# Two Helices on a DUF45 Domain: What the Interface Asks For

## How the starting design sits

The target is a bacterial DUF45 domain-containing protein, and the sequence used here may be just one domain of it.

Target sequence: MKLPWYVISKGSLLHHLPLIGKSTAQSLGPIILIPDNIYRDLKSEKPNPRHIALLIHEETHRKRQKKIGYLKFAYKYLFDSKFRFQEELLAVKEAMRYLKSMKIAFDFEKKAKFLSSYVYLWPVSKEYAEKELHKVWDEI

The binder is a 67-residue miniprotein built around two helices.

Starting design: DDDDDFLSREIRRLIEEAYERVYIVIAIIEEKKKNGEDDEELKELREFAAALEEILIELMKRAKESQ

Helix 1 of the binder runs along the target's strands and nearby loops. Its Ile24 and Ile28 rest on greasy target residues such as Leu17, Leu28 and Ile31, while Glu20 hydrogen-bonds to the target backbone at Leu19 and Ile20. Helix 2 lies mostly against target helices. There, binder Glu44 pairs with Lys66, Phe48 covers Leu28, Gly29, Pro30 and Tyr70, and Ile55, Glu58 and Leu59 continue toward Tyr75 and Phe79.

The structures are computed, and so is every verdict on binding, which comes from how a structure prediction model judged the interface; nothing here was measured. Each step changes the running best, the strongest design so far.

## Phe48 and Ile28, facing the strands

Step 1 is Phe48Leu, in the middle of helix 2. In simulations of the complex, this variant binds far less favorably than the running best, so Phe48 stays. The phenylalanine lies across the target's Leu28, Gly29, Pro30 and Tyr70. Leucine is also greasy but smaller and not aromatic, which may leave that surface poorly covered. The model finds no reliable placement for the variant, so its new contacts can't be read.

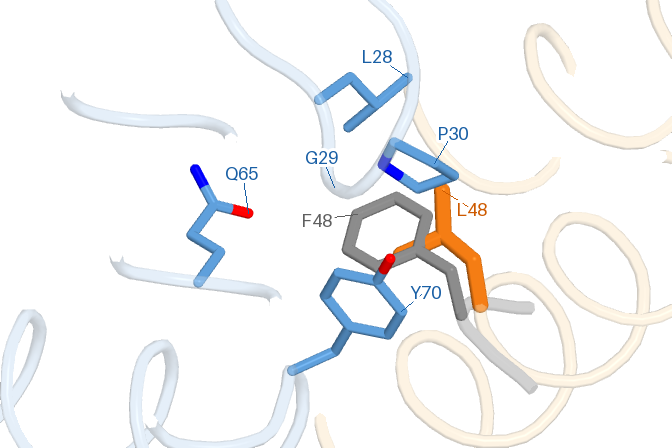
Phe48Leu beside target residues Leu28, Pro30 and Tyr70, with the old side chain in gray, the new one in orange and the target in blue. These views use one predicted model apiece and draw its polar contacts as dashes; a bond that most other predictions lack is treated as absent in the text.

Step 2 is Ile28Val, on helix 1. Introduce it and what you get is a large predicted decline in binding, and the running best is unchanged. Ile28 touches the target's Ile8 and Ile31. Valine is just one carbon smaller, so lost contact area is a possible cause, though a modest one for so large a drop. Here too the model can't settle on a pose.

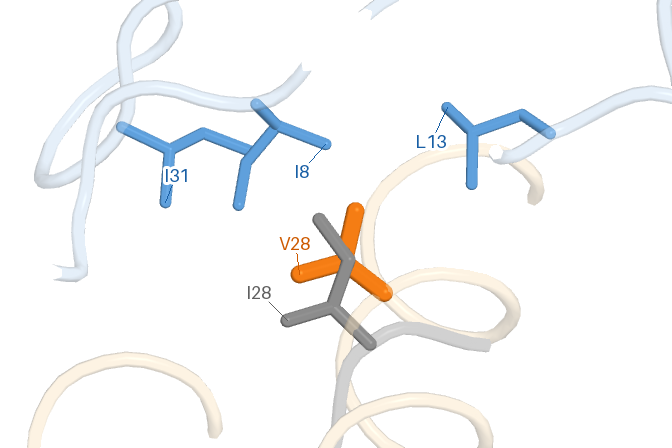
Ile28Val beside target residues Ile8, Leu13 and Ile31.

Step 3 returns to helix 2 with Phe48Asn. According to the structural model, it strongly decreases binding to the target, and it is dropped. Asparagine puts a small polar group where an aromatic ring met Leu28, Pro30 and Tyr70, a likely mismatch with a mostly greasy surface. The predicted complex is too uncertain to show what replaces those contacts.

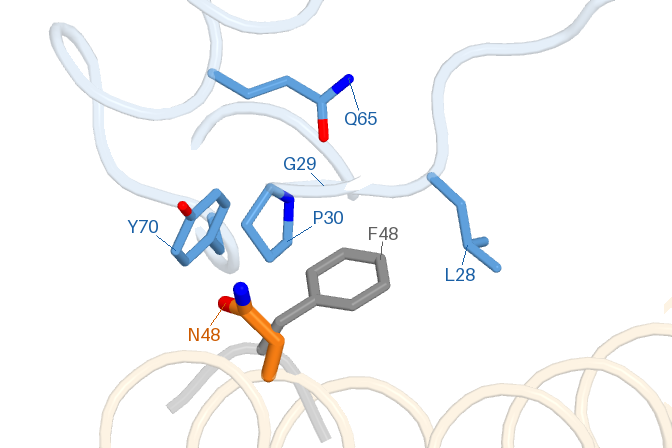
Phe48Asn, laid onto the earlier design's pose, beside target residues Leu28, Pro30 and Tyr70.

## Charged and greasy positions along both helices

Step 4 joins two replacements, Arg21Thr + Arg62Lys, one on each helix. The pair appears strongly detrimental to predicted binding, and neither is kept. In the running best, Arg21 lies against the target's Leu28, while Arg62 hydrogen-bonds to Tyr75 and touches Phe79. Lysine keeps the positive charge at 62 and threonine loses it at 21, but the two changes came together and the variant has no dependable pose, so the blame can't be divided.

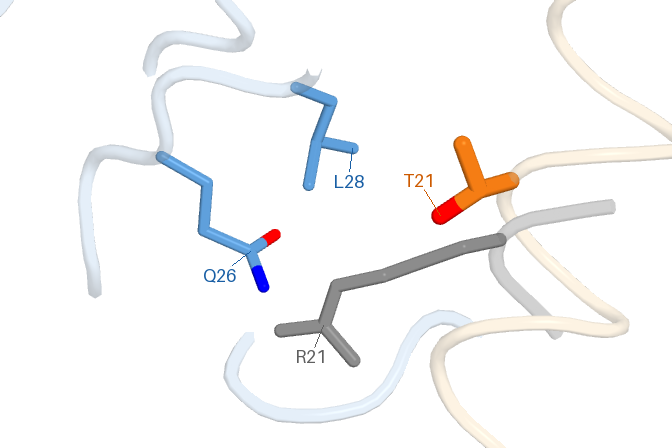
Arg21Thr beside target residues Gln26 and Leu28.

Step 5 is Glu44Pro, near the start of helix 2. In the modelled complex, this variant binds much less favorably than the running best, which carries on as before. Glu44 forms a salt bridge with the target's Lys66, hydrogen-bonds to Tyr70 and also touches Pro30. Proline has no charge to offer Lys66 and tends to disturb helices, and either could contribute. The model is left without a trustworthy arrangement.

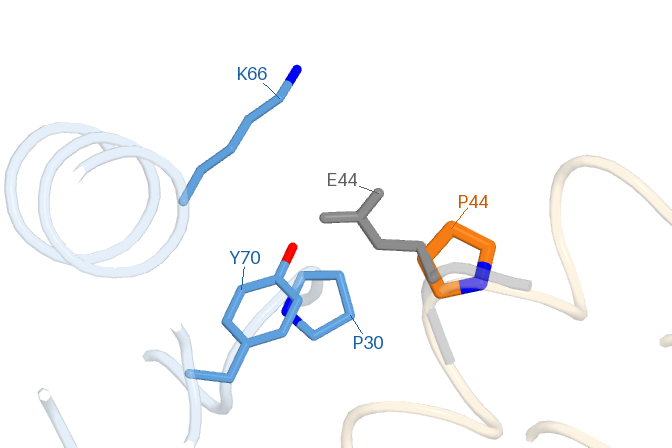
Glu44Pro beside target residues Pro30, Lys66 and Tyr70.

Step 6 is Ile24Pro, midway along helix 1. Introduce it and what you get is another large predicted decline in binding, so Ile24 remains. The isoleucine sits among the target's Leu17, Leu28 and Leu33. Proline is not especially polar, so the likelier problem is its poor fit within a helix. No clear pose emerges to test that idea.

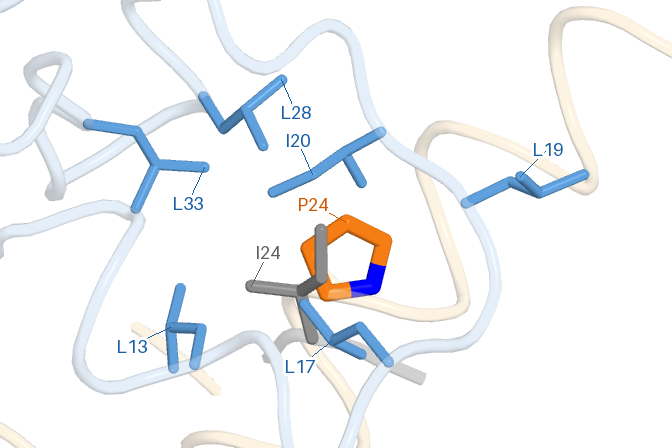
Ile24Pro beside target residues Leu17, Leu28 and Leu33.

## Helix 1 around Leu28

Step 7 is Arg21Glu, which reverses the charge at this position. According to the structural model, it increases binding to the target, and Glu21 is carried forward. The listed contact is the same before and after: both side chains touch the target's Leu28. That contact therefore doesn't explain the gain. One possible reason is charge, since the target has more basic than acidic residues overall.

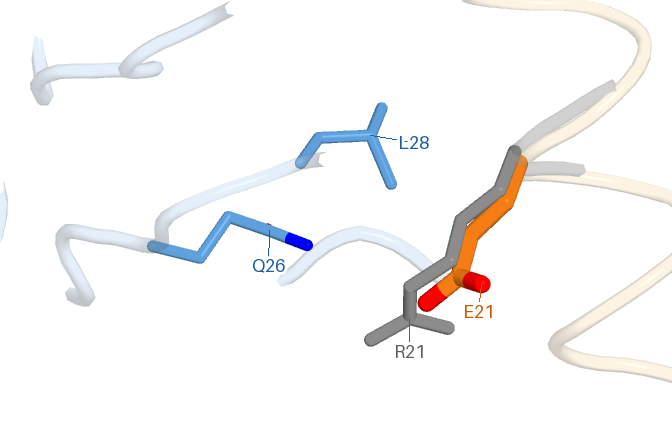
Arg21Glu beside target residues Gln26 and Leu28.

Step 8 tries Ile28Val again, now alongside Glu21. This time it appears inconsequential for predicted binding, and isoleucine is retained. Valine still reaches the target's Ile8 and Ile31, and binder Leu45 gains a contact with Trp5. A slightly smaller greasy side chain seems adequate in this setting, so the steep loss in the original design was not a fixed property of valine here.

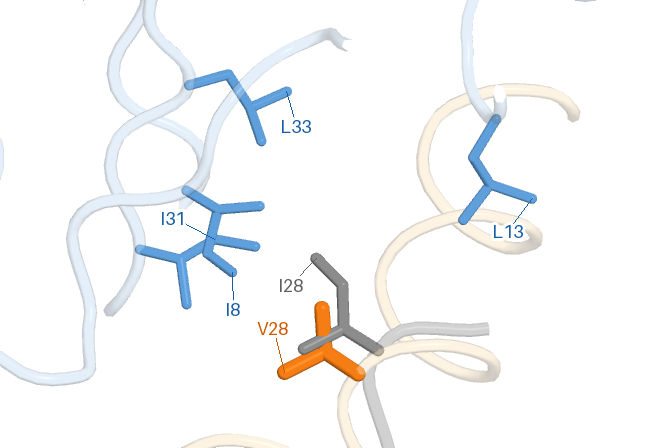
Ile28Val beside target residues Ile8, Leu13 and Ile31, in the design carrying Glu21.

Step 9 is Ile24Asp. In simulations of the complex, this variant binds far less favorably than the running best, and it goes no further. Ile24 now touches Leu14, Leu17, Ile20, Leu28 and Leu33 of the target, all of them greasy. Aspartate would bring a negative charge into that company, with a probable cost for burying it. The variant's own pose is too unclear to read.

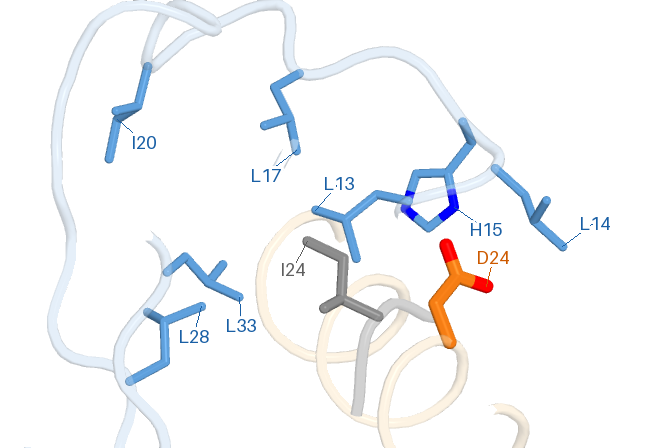
Ile24Asp beside target residues Leu17, Ile20, Leu28 and Leu33.

## Helix 2 from Tyr70 to Phe79

Step 10 is Glu58Asp, toward the end of helix 2. Introduce it and what you get is a large predicted decline in binding, so Glu58 stays. Glutamate touches the target's Tyr75 and Phe79. Aspartate keeps Tyr75 and adds a hydrogen bond to it, but loses Phe79. The shorter side chain probably can't cover both rings, and the new hydrogen bond does not make up for it.

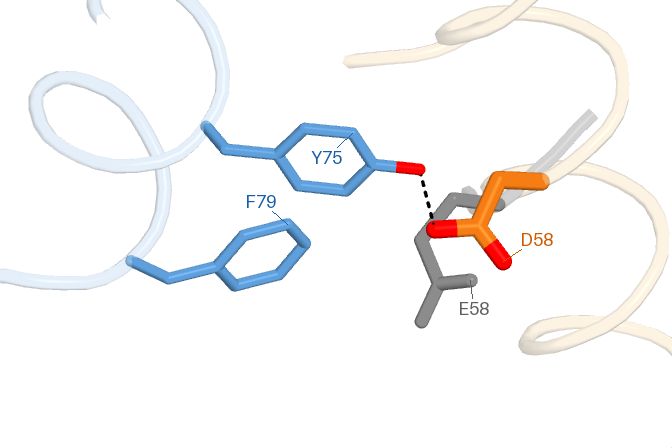
Glu58Asp beside target residues Tyr75 and Phe79.

Step 11 combines Ile26Gln on helix 1 with Glu44Asp on helix 2. According to the structural model, the pair increases binding to the target, and both are carried forward. Position 26 has no steady target contact before or after. At 44, aspartate keeps the salt bridge with Lys66 and the hydrogen bond to Tyr70 but gives up contact with Pro30, while binder Glu47 now reaches Tyr70. Keeping the acid plausibly preserves the pairing with Lys66, but which replacement brings the gain is unknown.

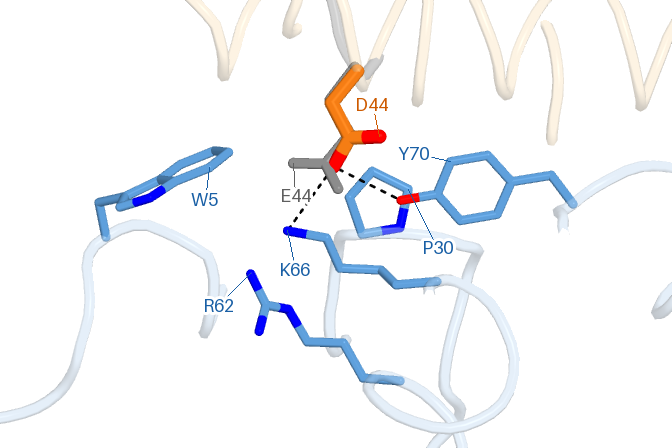
Glu44Asp beside target residues Pro30, Lys66 and Tyr70.

Step 12 repeats Phe48Leu in this updated design. It again appears strongly detrimental to predicted binding, and Phe48 is kept. The phenylalanine still covers Leu28, Gly29, Pro30 and Tyr70 on the target, and leucine again leaves the model without a settled pose. The same inference holds: a smaller, non-aromatic side chain seems a poor substitute here.

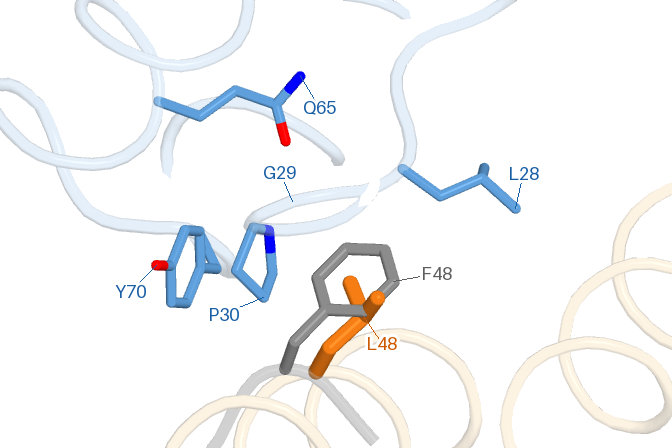
Phe48Leu beside target residues Leu28, Pro30 and Tyr70, in the design carrying Asp44.

## Trp5 and the outer positions

Step 13 is Glu41His, at the start of helix 2. In the modelled complex, this variant binds more favorably than the running best, and His41 is carried forward. Both side chains touch the target's Trp5 and hydrogen-bond to it, but histidine adds an aromatic ring, which may suit tryptophan better. Other contacts shift too. Binder Lys32 gains a hydrogen bond to the backbone of Trp5 and touches Ile8, and Ile28 reaches Leu13, while Ile24 and Val25 lose contact with Leu28.

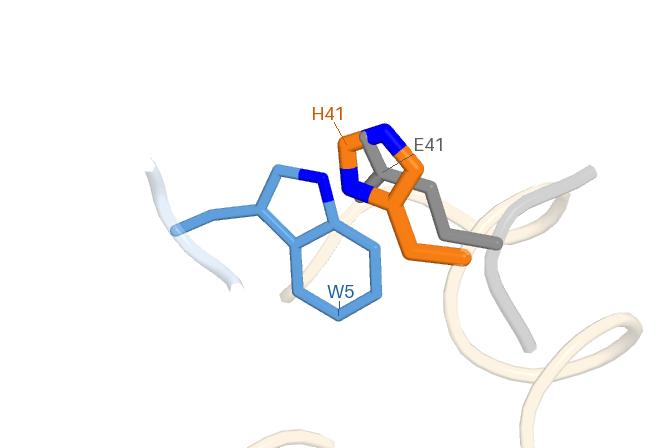
Glu41His beside target residue Trp5.

Step 14 is Ala27Ile, on helix 1. Introduce it and what you get is no real shift in predicted binding, so alanine stays. Neither side chain keeps a steady contact with the target, which fits the flat result: extra greasy bulk has little to work on here.

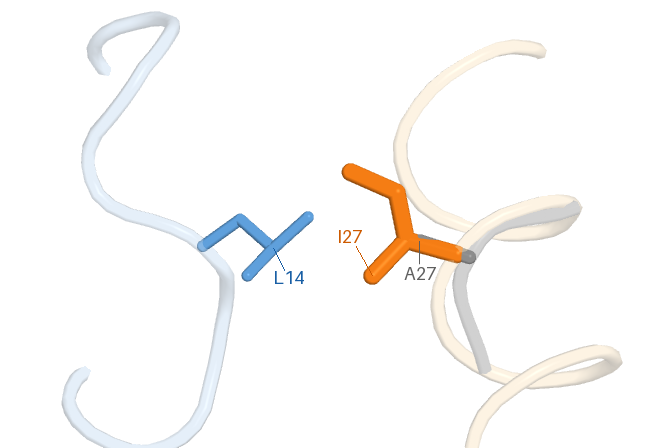
Ala27Ile, with target residue Leu14 the nearest drawn.

Step 15 is Lys64Arg, near the end of helix 2. According to the structural model, it leaves binding to the target essentially unaffected, and lysine is retained. The charge is the same and neither residue has a steady target contact. Elsewhere, binder Arg13 gains a hydrogen bond to the backbone of Tyr118 and Leu14 touches Leu121, without a noticeable predicted benefit.

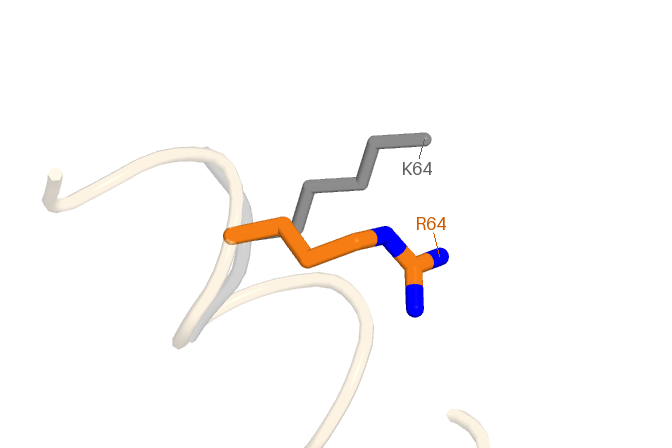
Lys64Arg, with no target residue close enough to be drawn.

Step 16 is Phe6Ala, near the beginning of the binder. It appears inconsequential for predicted binding, and the phenylalanine stays by default. Phe6 touches the target's Trp122, and alanine loses that contact. The aromatic pairing looks appealing, yet it seems to contribute little to this predicted interface.

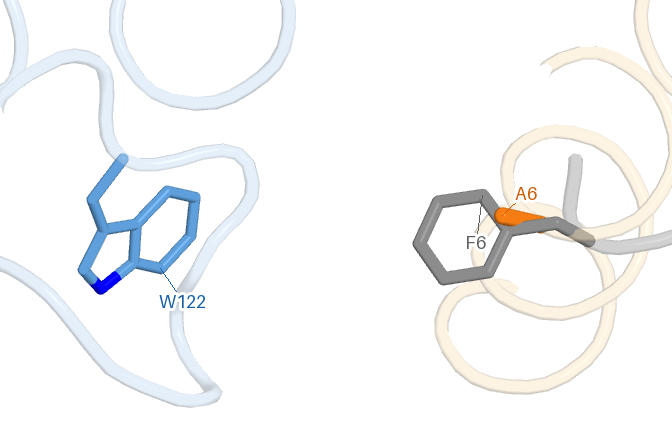
Phe6Ala beside target residue Trp122.

## Ile28 beside Ile8 and Ile31

Step 17 is Ile28Val once more, now with His41 in place. In simulations of the complex, this variant binds about as favorably as the running best, and isoleucine is kept. Valine holds on to Ile8 and Ile31 but loses Leu13. Meanwhile binder Ile24 regains Leu33, and Arg13 hydrogen-bonds to the backbone of Tyr118. These small gains may offset the small loss.

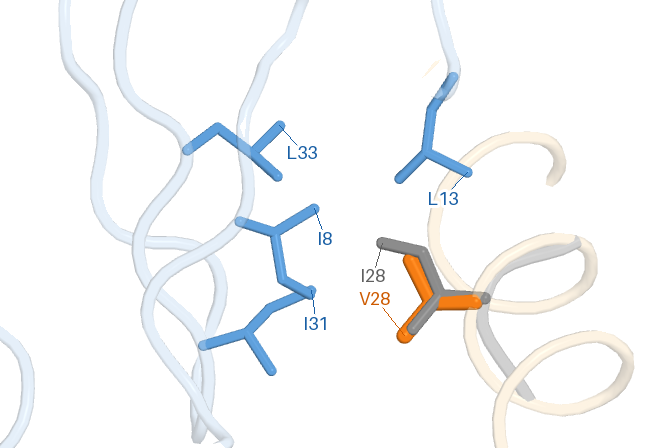
Ile28Val beside target residues Ile8, Leu13 and Ile31, in the design carrying His41.

## The design that results

The overall best is the running best from step 13, carrying Arg21Glu + Ile26Gln + Glu44Asp + Glu41His. It is predicted to bind far better than the starting design, and the model is confident in its interface.

Final design: DDDDDFLSREIRRLIEEAYEEVYIVQAIIEEKKKNGEDDEHLKDLREFAAALEEILIELMKRAKESQ

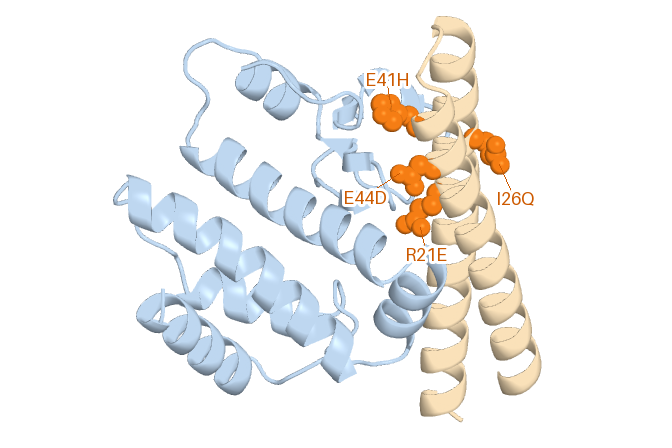
The whole final complex, with the target in pale blue, the binder in pale orange and the side chains that differ from the start as orange spheres.

## What this target wants from a binder

The predictions favor a large aromatic side chain at position 48, over Leu28, Pro30 and Tyr70; leucine and asparagine both fare badly. Position 24 calls for a greasy residue that suits a helix, and both proline and aspartate are costly. Position 28 also faces greasy residues. Isoleucine is the safer choice, though valine does about as well once Glu21 is present.

Charge matters in places. An acid at 44 can pair with Lys66, while proline there is strongly disfavored. Aspartate at 44 belongs to a better design, but it arrived with Gln26, so its own share is unproven. Glutamate is favored over arginine at 21, for reasons the contacts leave open. At 58 glutamate is preferred to the shorter aspartate, and at 41 histidine to glutamate, beside Trp5.

Positions 6, 27 and 64 tolerate the changes tried, so they offer room for other design needs. Glu20, Ile55 and Leu59 also touch the target but were never varied, so their importance remains an open question.